A protein surface that mixes exposed backbone, nonpolar side chains and scattered charges poses a chemical problem: a binder has to displace water from it while giving each buried polar group a new partner. Our target, a universal stress protein from Roseibacillus, has such a site, formed by a strand near its C-terminus and the surrounding helices and loops.

Target sequence: MKRILAAIDFSDVSSEVLAQTAALAQATGAQVTLVHGIEQLAAFYDIYGYTIPDVTSFETHARQRAQKALEERAQELQLSPDRYQTRVLTGPLVDSLIDCAREIDADLIVLGSHGHGIVARMLLGSTAQRIVNEAVLPSLIVPA

The starting design is a 64-residue minibinder: SMTKFEIKQQTVDILQENGFEIKEPILELADPDDPDKLALNVFLKDKKGQKLIVVLVFEKSELQ

The two are predicted to dock like this:
């Protein structure tokens, strides 16, 4: 096991995702890529009345805030900085996560059971099933 | 030069070596409409008793 891709959504299960990822990385010497997906920033048009020219600045700030939050949570891995990286994903969650897994040549994907877009159960839900089927990688599902 | 099948085998071995208790796995179609993919749902318990699931998807070509 050399490369673990872990995804968090900042829900209650994220701490257990980080704990399981940390334990495996410490035991195996694996590198960790910790990711969080953001999308649908265009929804701010409807809520805040932003014009099209303002969307780029708003998206930049949203990514920066997500990146900072992700870096703060990555400290829970208790790994030296050379053992992990953080990455904010943009676009469709499933496709973006699979693309990232392929790019880094991941050996394991770690996901939470409850939170945005991920449903863990005895039978795979459509989102989890797509990730597992399309990545064709071992997926560790951390229930709430 | 590990194959996708070998990565799956190694993942299970690593989990067992690190104190994860493996429960009875369930084999099923990954997608009812795709007969070329099977999912093995491996139920686990870590050292603290936390219940986990490792999902392994096999393409038909891996099972020759």
């Amino acid at each position: 096991m050399k490369r673990i891709l872990a995804a968090i959504d900042f829900s209650d299960v994220s701490s257990e995702v980080l704990a399981q990822t940390a334990a495996l990385a410490q035991a195996t010497g694996a590198q960790v890529t910790l990711v969080h997906g953001i999308e649908q920033l265009a929804a701010f048009y409807d809520i805040y009345g932003y014009t099209i020219p303002d969307v780029t600045s708003f998206e930049t700030h949203a990514r920066q805030r997500a990146q900072k939050a992700l870096e703060e949570r990555a400290q829970e891995l208790q790994l030296s900085p050379d053992r992990y990286q953080t990455r904010v994903l943009t676009g469709p969650l499933v496709d973006s996560l699979i693309d990232c897994a392929r790019e880094i040549d991941a050996d394991l994907i770690v996901l939470g059971s409850h939170g945005h877009g991920i449903v863990a159960r005895m039978l795979l839900g459509s989102t989890a099933q797509r990730i597992v089927n399309e990545a064709v990688l071992p997926s560790l599902i951390v229930p709430a | 030069s590990m194959t996708k099948f070998e990565i799956k085998q190694q993942t299970v071995d690593i989990l067992q070596e690190n104190g994860f208790e493996i429960k009875e796995p369930i084999l099923e179609l990954a997608d009812p409409d795709d007969p070329d993919k099977l999912a093995l749902n491996v139920f686990l318990k870590d050292k603290k008793g936390q219940k986990l699931i490792v999902v392994l998807v096999f393409e038909k070509s891996e099972l020759q």

All structures and binding outcomes here come from computation, and none has been measured.

In the starting model, the binder's third strand pairs with the target strand through backbone hydrogen bonds from I53 and V55 to target I141 and S139. The binder's first helix lies against target M1, L24, D107 and P138. Each variant is compared with the parent sequence, meaning the best design so far, and its changes are carried forward only if it does better.

## Variant 1: F43Y

F43Y leaves predicted binding about the same. F43, on the binder's second strand, has no consistent target contact, and tyrosine only grazes target A120. The added hydroxyl seems to find little to do, and F43 stays.

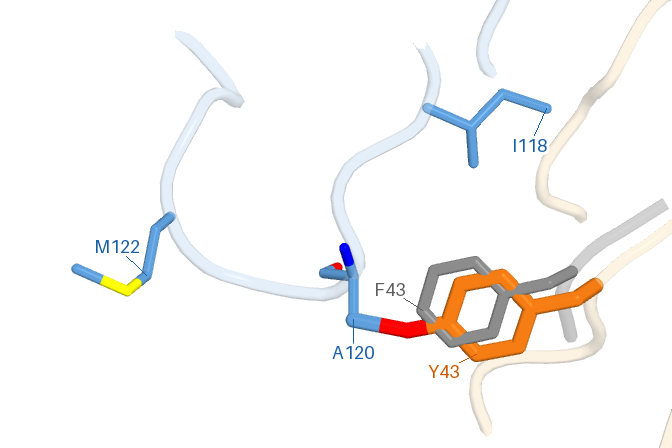
Binder change F43Y, with the old side chain in gray, the new one in orange, and target I118, A120 and M122 in blue. These views use one predicted model apiece and draw its polar contacts as dashes; the text follows the consensus of the predictions, so the two can differ.

## Variant 2: L52S

L52S is a poorer predicted binder. In the parent sequence, this third-strand leucine rests against target Q20, L140 and V142. The variant cannot be placed reliably, so its contacts are unknown, but a small polar serine would probably leave that largely nonpolar patch uncovered.

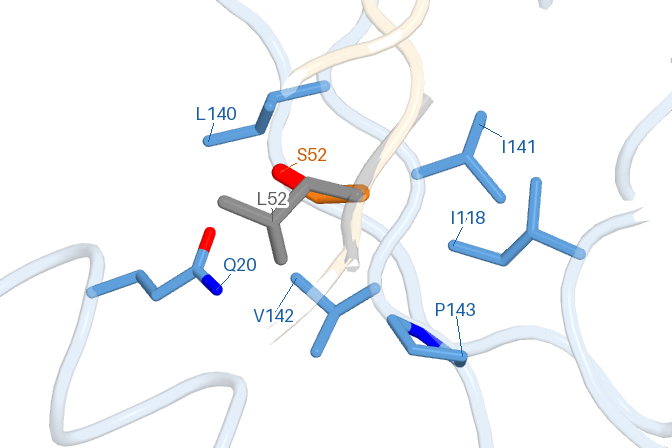
Binder change L52S, shown with target residues including Q20, L140 and V142.

## Variant 3: I14V/L44M

With I14V/L44M, predicted binding is essentially unchanged. On the first helix, valine keeps the contact that I14 makes with target M1. On the second strand, methionine gives up L44's faint contact with target L140. Elsewhere, binder E28 meets target R121 while binder V54 leaves target L140. These differences may be minor or may offset each other, and neither change is kept.

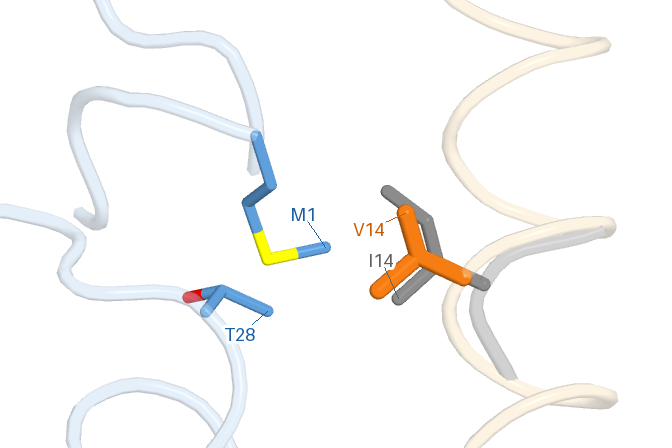
Binder change I14V beside target M1 and T28.

## Variant 4: Q10H

The calculation is indifferent to Q10H. Q10, on the first helix, forms a hydrogen bond to the backbone of target M1, whereas histidine only brushes that residue. The bond may be worth little, as is common where water can supply a replacement.

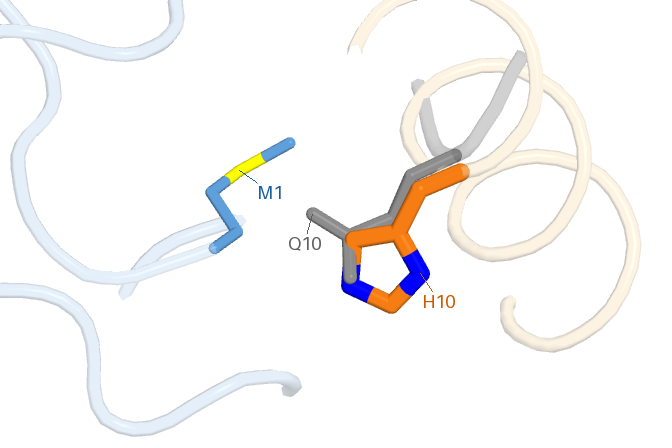
Binder change Q10H next to target M1.

## Variant 5: I53D/E59K

I53D/E59K is strongly disfavored by the calculation. Both positions lie on the third strand, where I53 pairs with the backbone of target I141 and E59 has no lasting target contact. No dependable complex emerges for the variant. Aspartate is the likelier culprit, since it is a poor strand former and would bring charge into nonpolar surroundings, but the two changes are not tested separately.

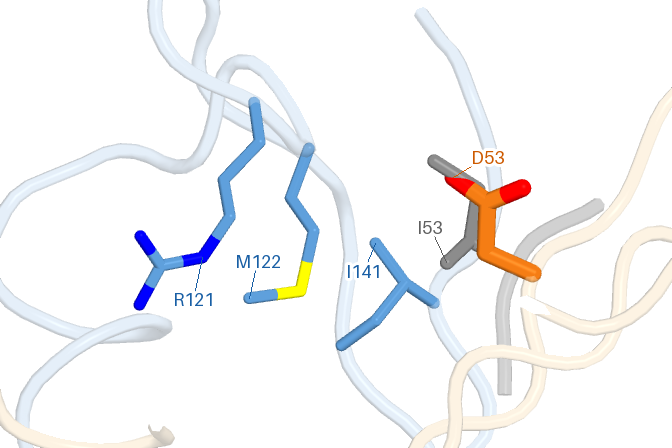
Binder change I53D with target R121, M122 and I141.

## Variant 6: Q10E/I26E

Q10E/I26E is expected to enhance affinity, and both changes enter the parent sequence. Like the glutamine it replaces, E10 hydrogen-bonds to the backbone of target M1. Position 26, on the binder's first strand, has no regular target contact before or after. The contacts therefore do not explain the gain. Glutamate might suit the target's positively charged amino terminus, but neither change can be credited alone.

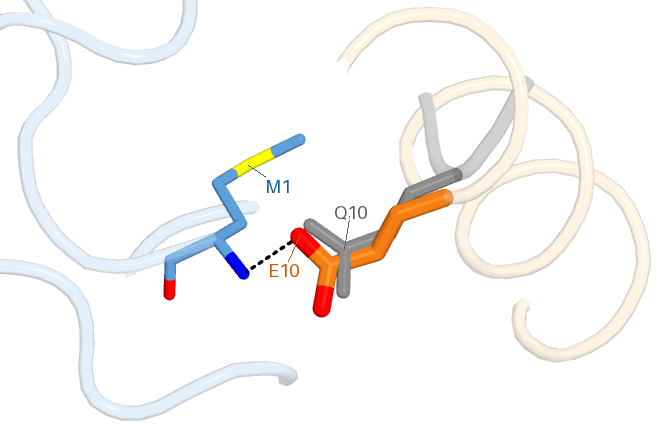
Binder change Q10E alongside target M1.

## Variant 7: I14T

Predicted binding is sharply reduced by I14T. Isoleucine contacts target M1, while threonine lies against target T28. Binder K8 and T11 both lose target P138, and binder A30 loses a backbone hydrogen bond to target N133. New third-strand contacts with target L137, I141 and P143 do not compensate. Valine, which has nearly threonine's shape, is tolerated here alongside L44M, so the polar hydroxyl is a more plausible cause than the smaller size.

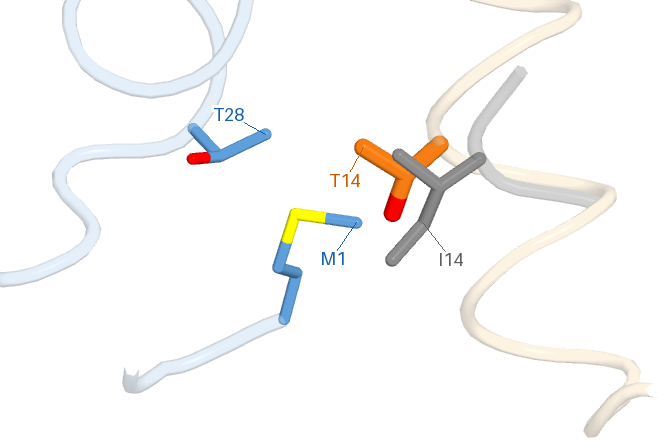
Binder change I14T with target M1 and T28.

## Variant 8: Q50K

Q50K is a better predicted binder. On the third strand, glutamine simply rests against target E16. Lysine keeps that contact and adds a salt bridge to it, while also lying against target P143 and hydrogen-bonding to the backbone of target P143 and A144. A long, positive side chain appears well matched to a spot where a glutamate sits near the target's C-terminus. K50 is carried forward.

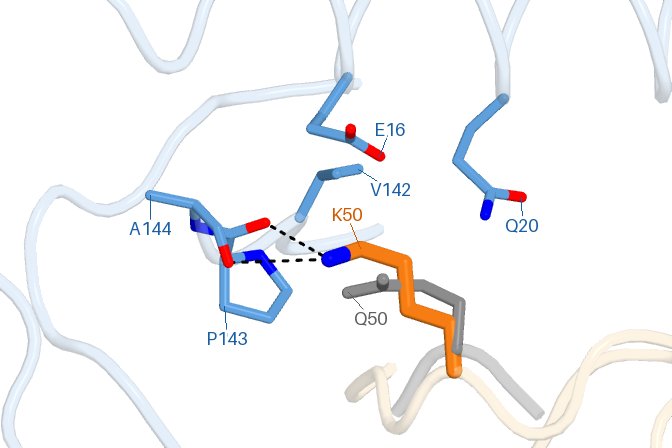
Binder change Q50K among target E16, Q20, V142, P143 and A144.

## Variant 9: T11V

T11V is expected to reduce affinity. Either side chain at this first-helix position contacts target P138, but with valine, binder I7 loses its own contact with that proline and binder E10 loses its hydrogen bond to target M1. Replacing a hydroxyl with a methyl may disturb how the helix sits, so extra hydrophobicity is no automatic benefit.

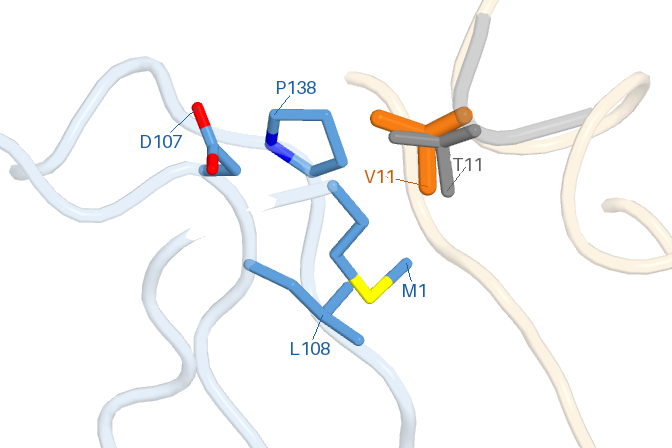
Binder change T11V with target M1, D107, L108 and P138.

## Variant 10: L15R/D46T

L15R/D46T is a much poorer predicted binder. In the parent sequence, L15 on the first helix lightly touches target L24, and D46 on the second strand hydrogen-bonds to target Q20. The variant's placement is too uncertain to read contacts from. A charge beside the target leucine could be costly, as could losing the aspartate's hydrogen bond, and this pair cannot tell us which matters more.

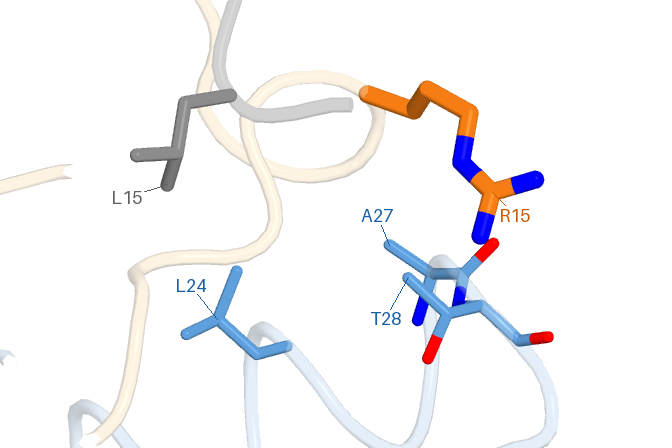
Binder change L15R, with the variant overlaid on the earlier design's pose, near target L24, A27 and T28.

## Variant 11: K8M

K8M is strongly favored by the calculation and joins the parent sequence. K8, on the first helix, lies against target P138, yet methionine hardly reaches it. The binder shifts position: its I7 and E10 gain packing against target M1, and its T11 moves from target P138 to L24. Binder I14 leaves target M1, and binder A30 loses its backbone hydrogen bond to target N133. The benefit probably comes from reseating the helix more than from anything methionine touches directly.

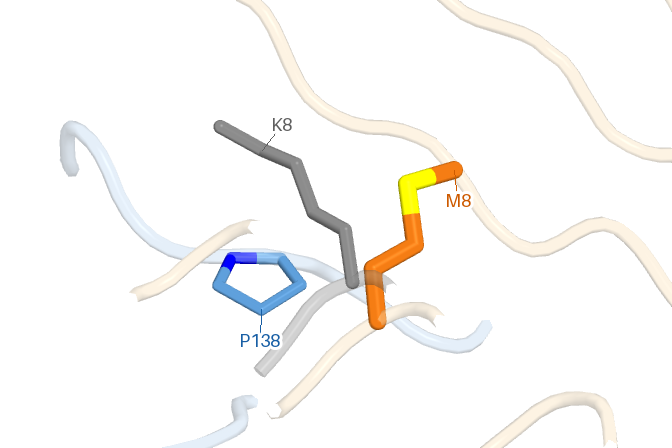
Binder change K8M near target P138, with the old binder overlaid on the new pose.

## Variant 12: V55I

V55I makes no clear difference to predicted binding. Both residues contact target V132 and maintain the third strand's backbone pairing with target S139. Isoleucine also reaches target I141, so there seems to be room for an extra carbon but little reward for it. V55 stays.

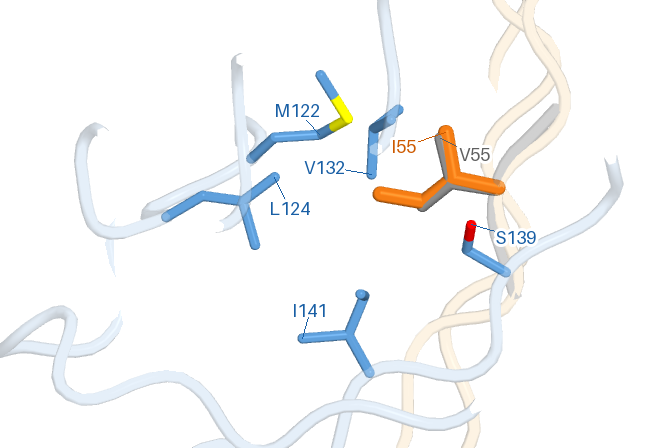
Binder change V55I with target residues including V132, S139 and I141.

## Variant 13: I53V

Predicted affinity holds steady with I53V. Valine preserves the backbone hydrogen bond with target I141 but loses isoleucine's contact with target M122. Both are branched residues that suit a strand, which suggests that supporting the pairing matters more here than reaching the methionine. That would also fit the result for I53D/E59K.

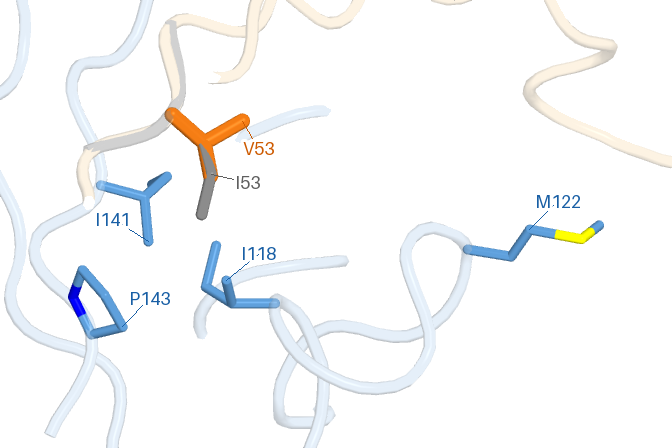
Binder change I53V with target I118, M122, I141 and P143.

## Variant 14: I7V/E28K

I7V/E28K is neither favored nor disfavored by the calculation. Valine retains I7's contacts with target M1, D107 and P138. On the first strand, E28 forms a salt bridge with target R121, which lysine merely skims. Unless the two changes offset each other, that salt bridge seems to contribute little.

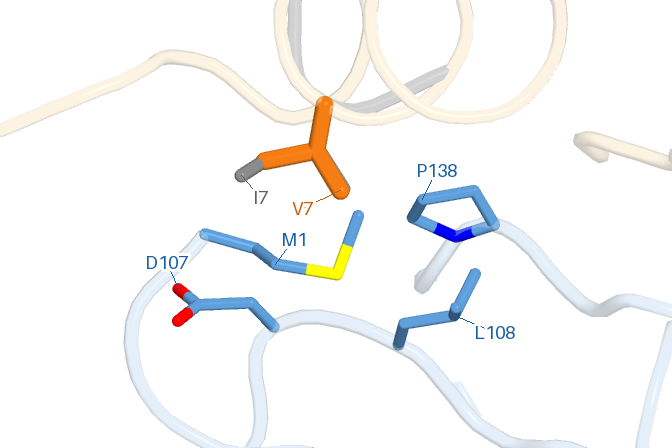
Binder change I7V with target M1, D107, L108 and P138.

## Variant 15: M2Y

M2Y is predicted to bind about as well as the parent sequence. This position sits in the binder's N-terminal loop, and both side chains make only glancing contact with target M1. An aromatic ring apparently adds little at this fringe of the interface.

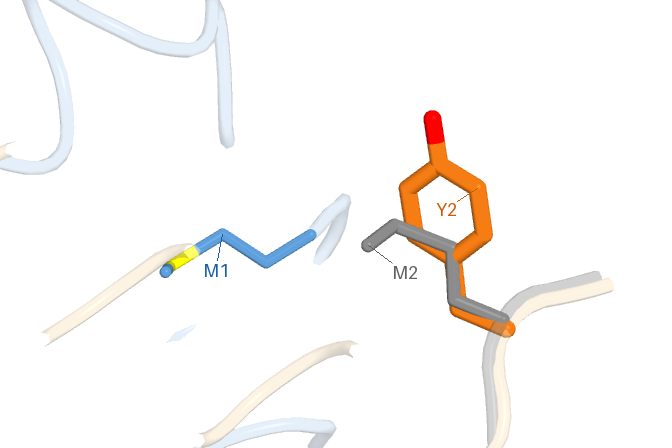
Binder change M2Y beside target M1.

## Variant 16: K51E

K51E leaves expected affinity much as it was. The third-strand lysine is only marginally in contact with target P143. Glutamate lies against target I118 instead, and binder E26 gains a contact with target A120. Neither residue at position 51 forms a salt bridge with the target, which may explain why reversing the charge matters so little.

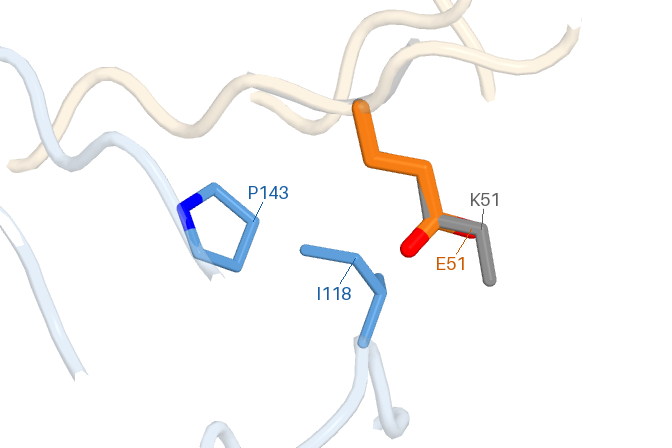
Binder change K51E with target I118 and P143.

## Variant 17: L56M

For L56M, predicted binding is roughly unchanged. L56, on the third strand, covers target L137 and P138. Methionine keeps only the proline contact, and binder T11 loses target L24. Another nonpolar side chain of similar size appears adequate, but L56 remains in the parent sequence.

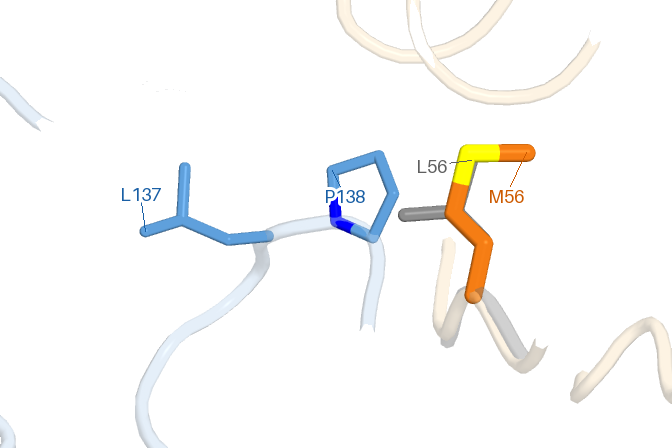
Binder change L56M next to target L137 and P138.

## Variant 18: I7S

I7S is expected to reduce affinity greatly. Isoleucine spans target M1, D107 and P138, whereas serine reaches only the proline. Contacts rearrange along the helix: binder T11 and I14 lose target L24, and I14 also trades target A27 for M1. Binder L15 and D46 pick up target L24 and Q20, respectively, without making up the loss. Since valine is tolerated here alongside E28K, position 7 probably needs nonpolar bulk to anchor the helix.

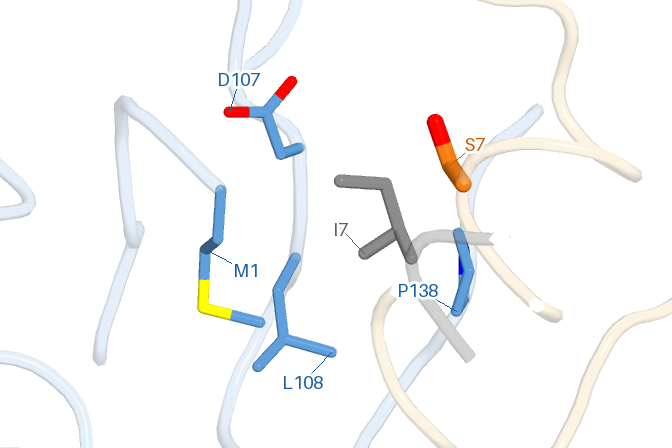
Binder change I7S with target M1, D107, L108 and P138.

## What this target wants

The best design is variant 11, which carries K8M/Q10E/I26E/Q50K. It is a far better predicted binder than the starting design, and its interface is modelled with confidence.

Final sequence: SMTKFEIMQETVDILQENGFEIKEPELELADPDDPDKLALNVFLKDKKGKKLIVVLVFEKSELQ

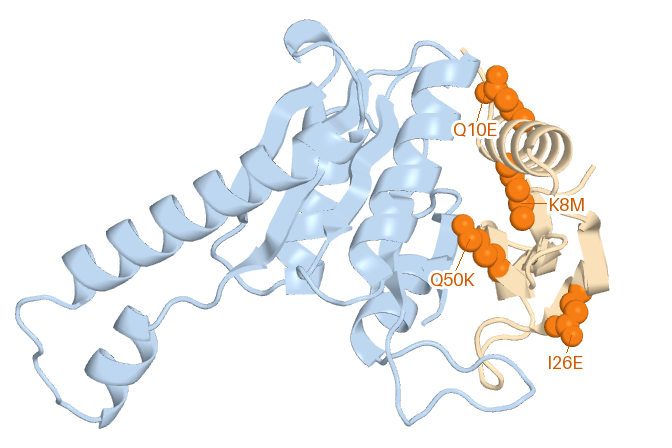
The whole final complex, with the target in pale blue, the binder in pale orange, and the side chains changed by K8M/Q10E/I26E/Q50K as orange spheres.

The predictions favor a binder that pairs with the target's strand and covers the nonpolar surface around it. Binder positions 53 and 55 supply the backbone hydrogen bonds, and each accepts valine or isoleucine. Leucine is preferred to serine at position 52, over target L140 and V142, while leucine or methionine serves at position 56, against target P138. At the edge of this patch, the calculation favors lysine at binder position 50, within reach of target E16.

On the binder's first helix, the predictions favor branched nonpolar residues at position 7, against target M1 and P138, and at position 14, against target L24 and A27. Methionine is preferred to lysine at position 8, apparently for how the helix settles, and threonine to valine at position 11, though that comparison precedes the shift. Glutamates at binder positions 10 and 26 are supported only as a pair.

The clearest thing to avoid, by these predictions, is a small polar residue at binder position 7, 14 or 52. Charges at positions 15 and 53 are also suspect, although each is tested only with a second change. Swaps at binder positions that scarcely reach the target, such as 2, 43 and 51, leave predicted binding about where it was.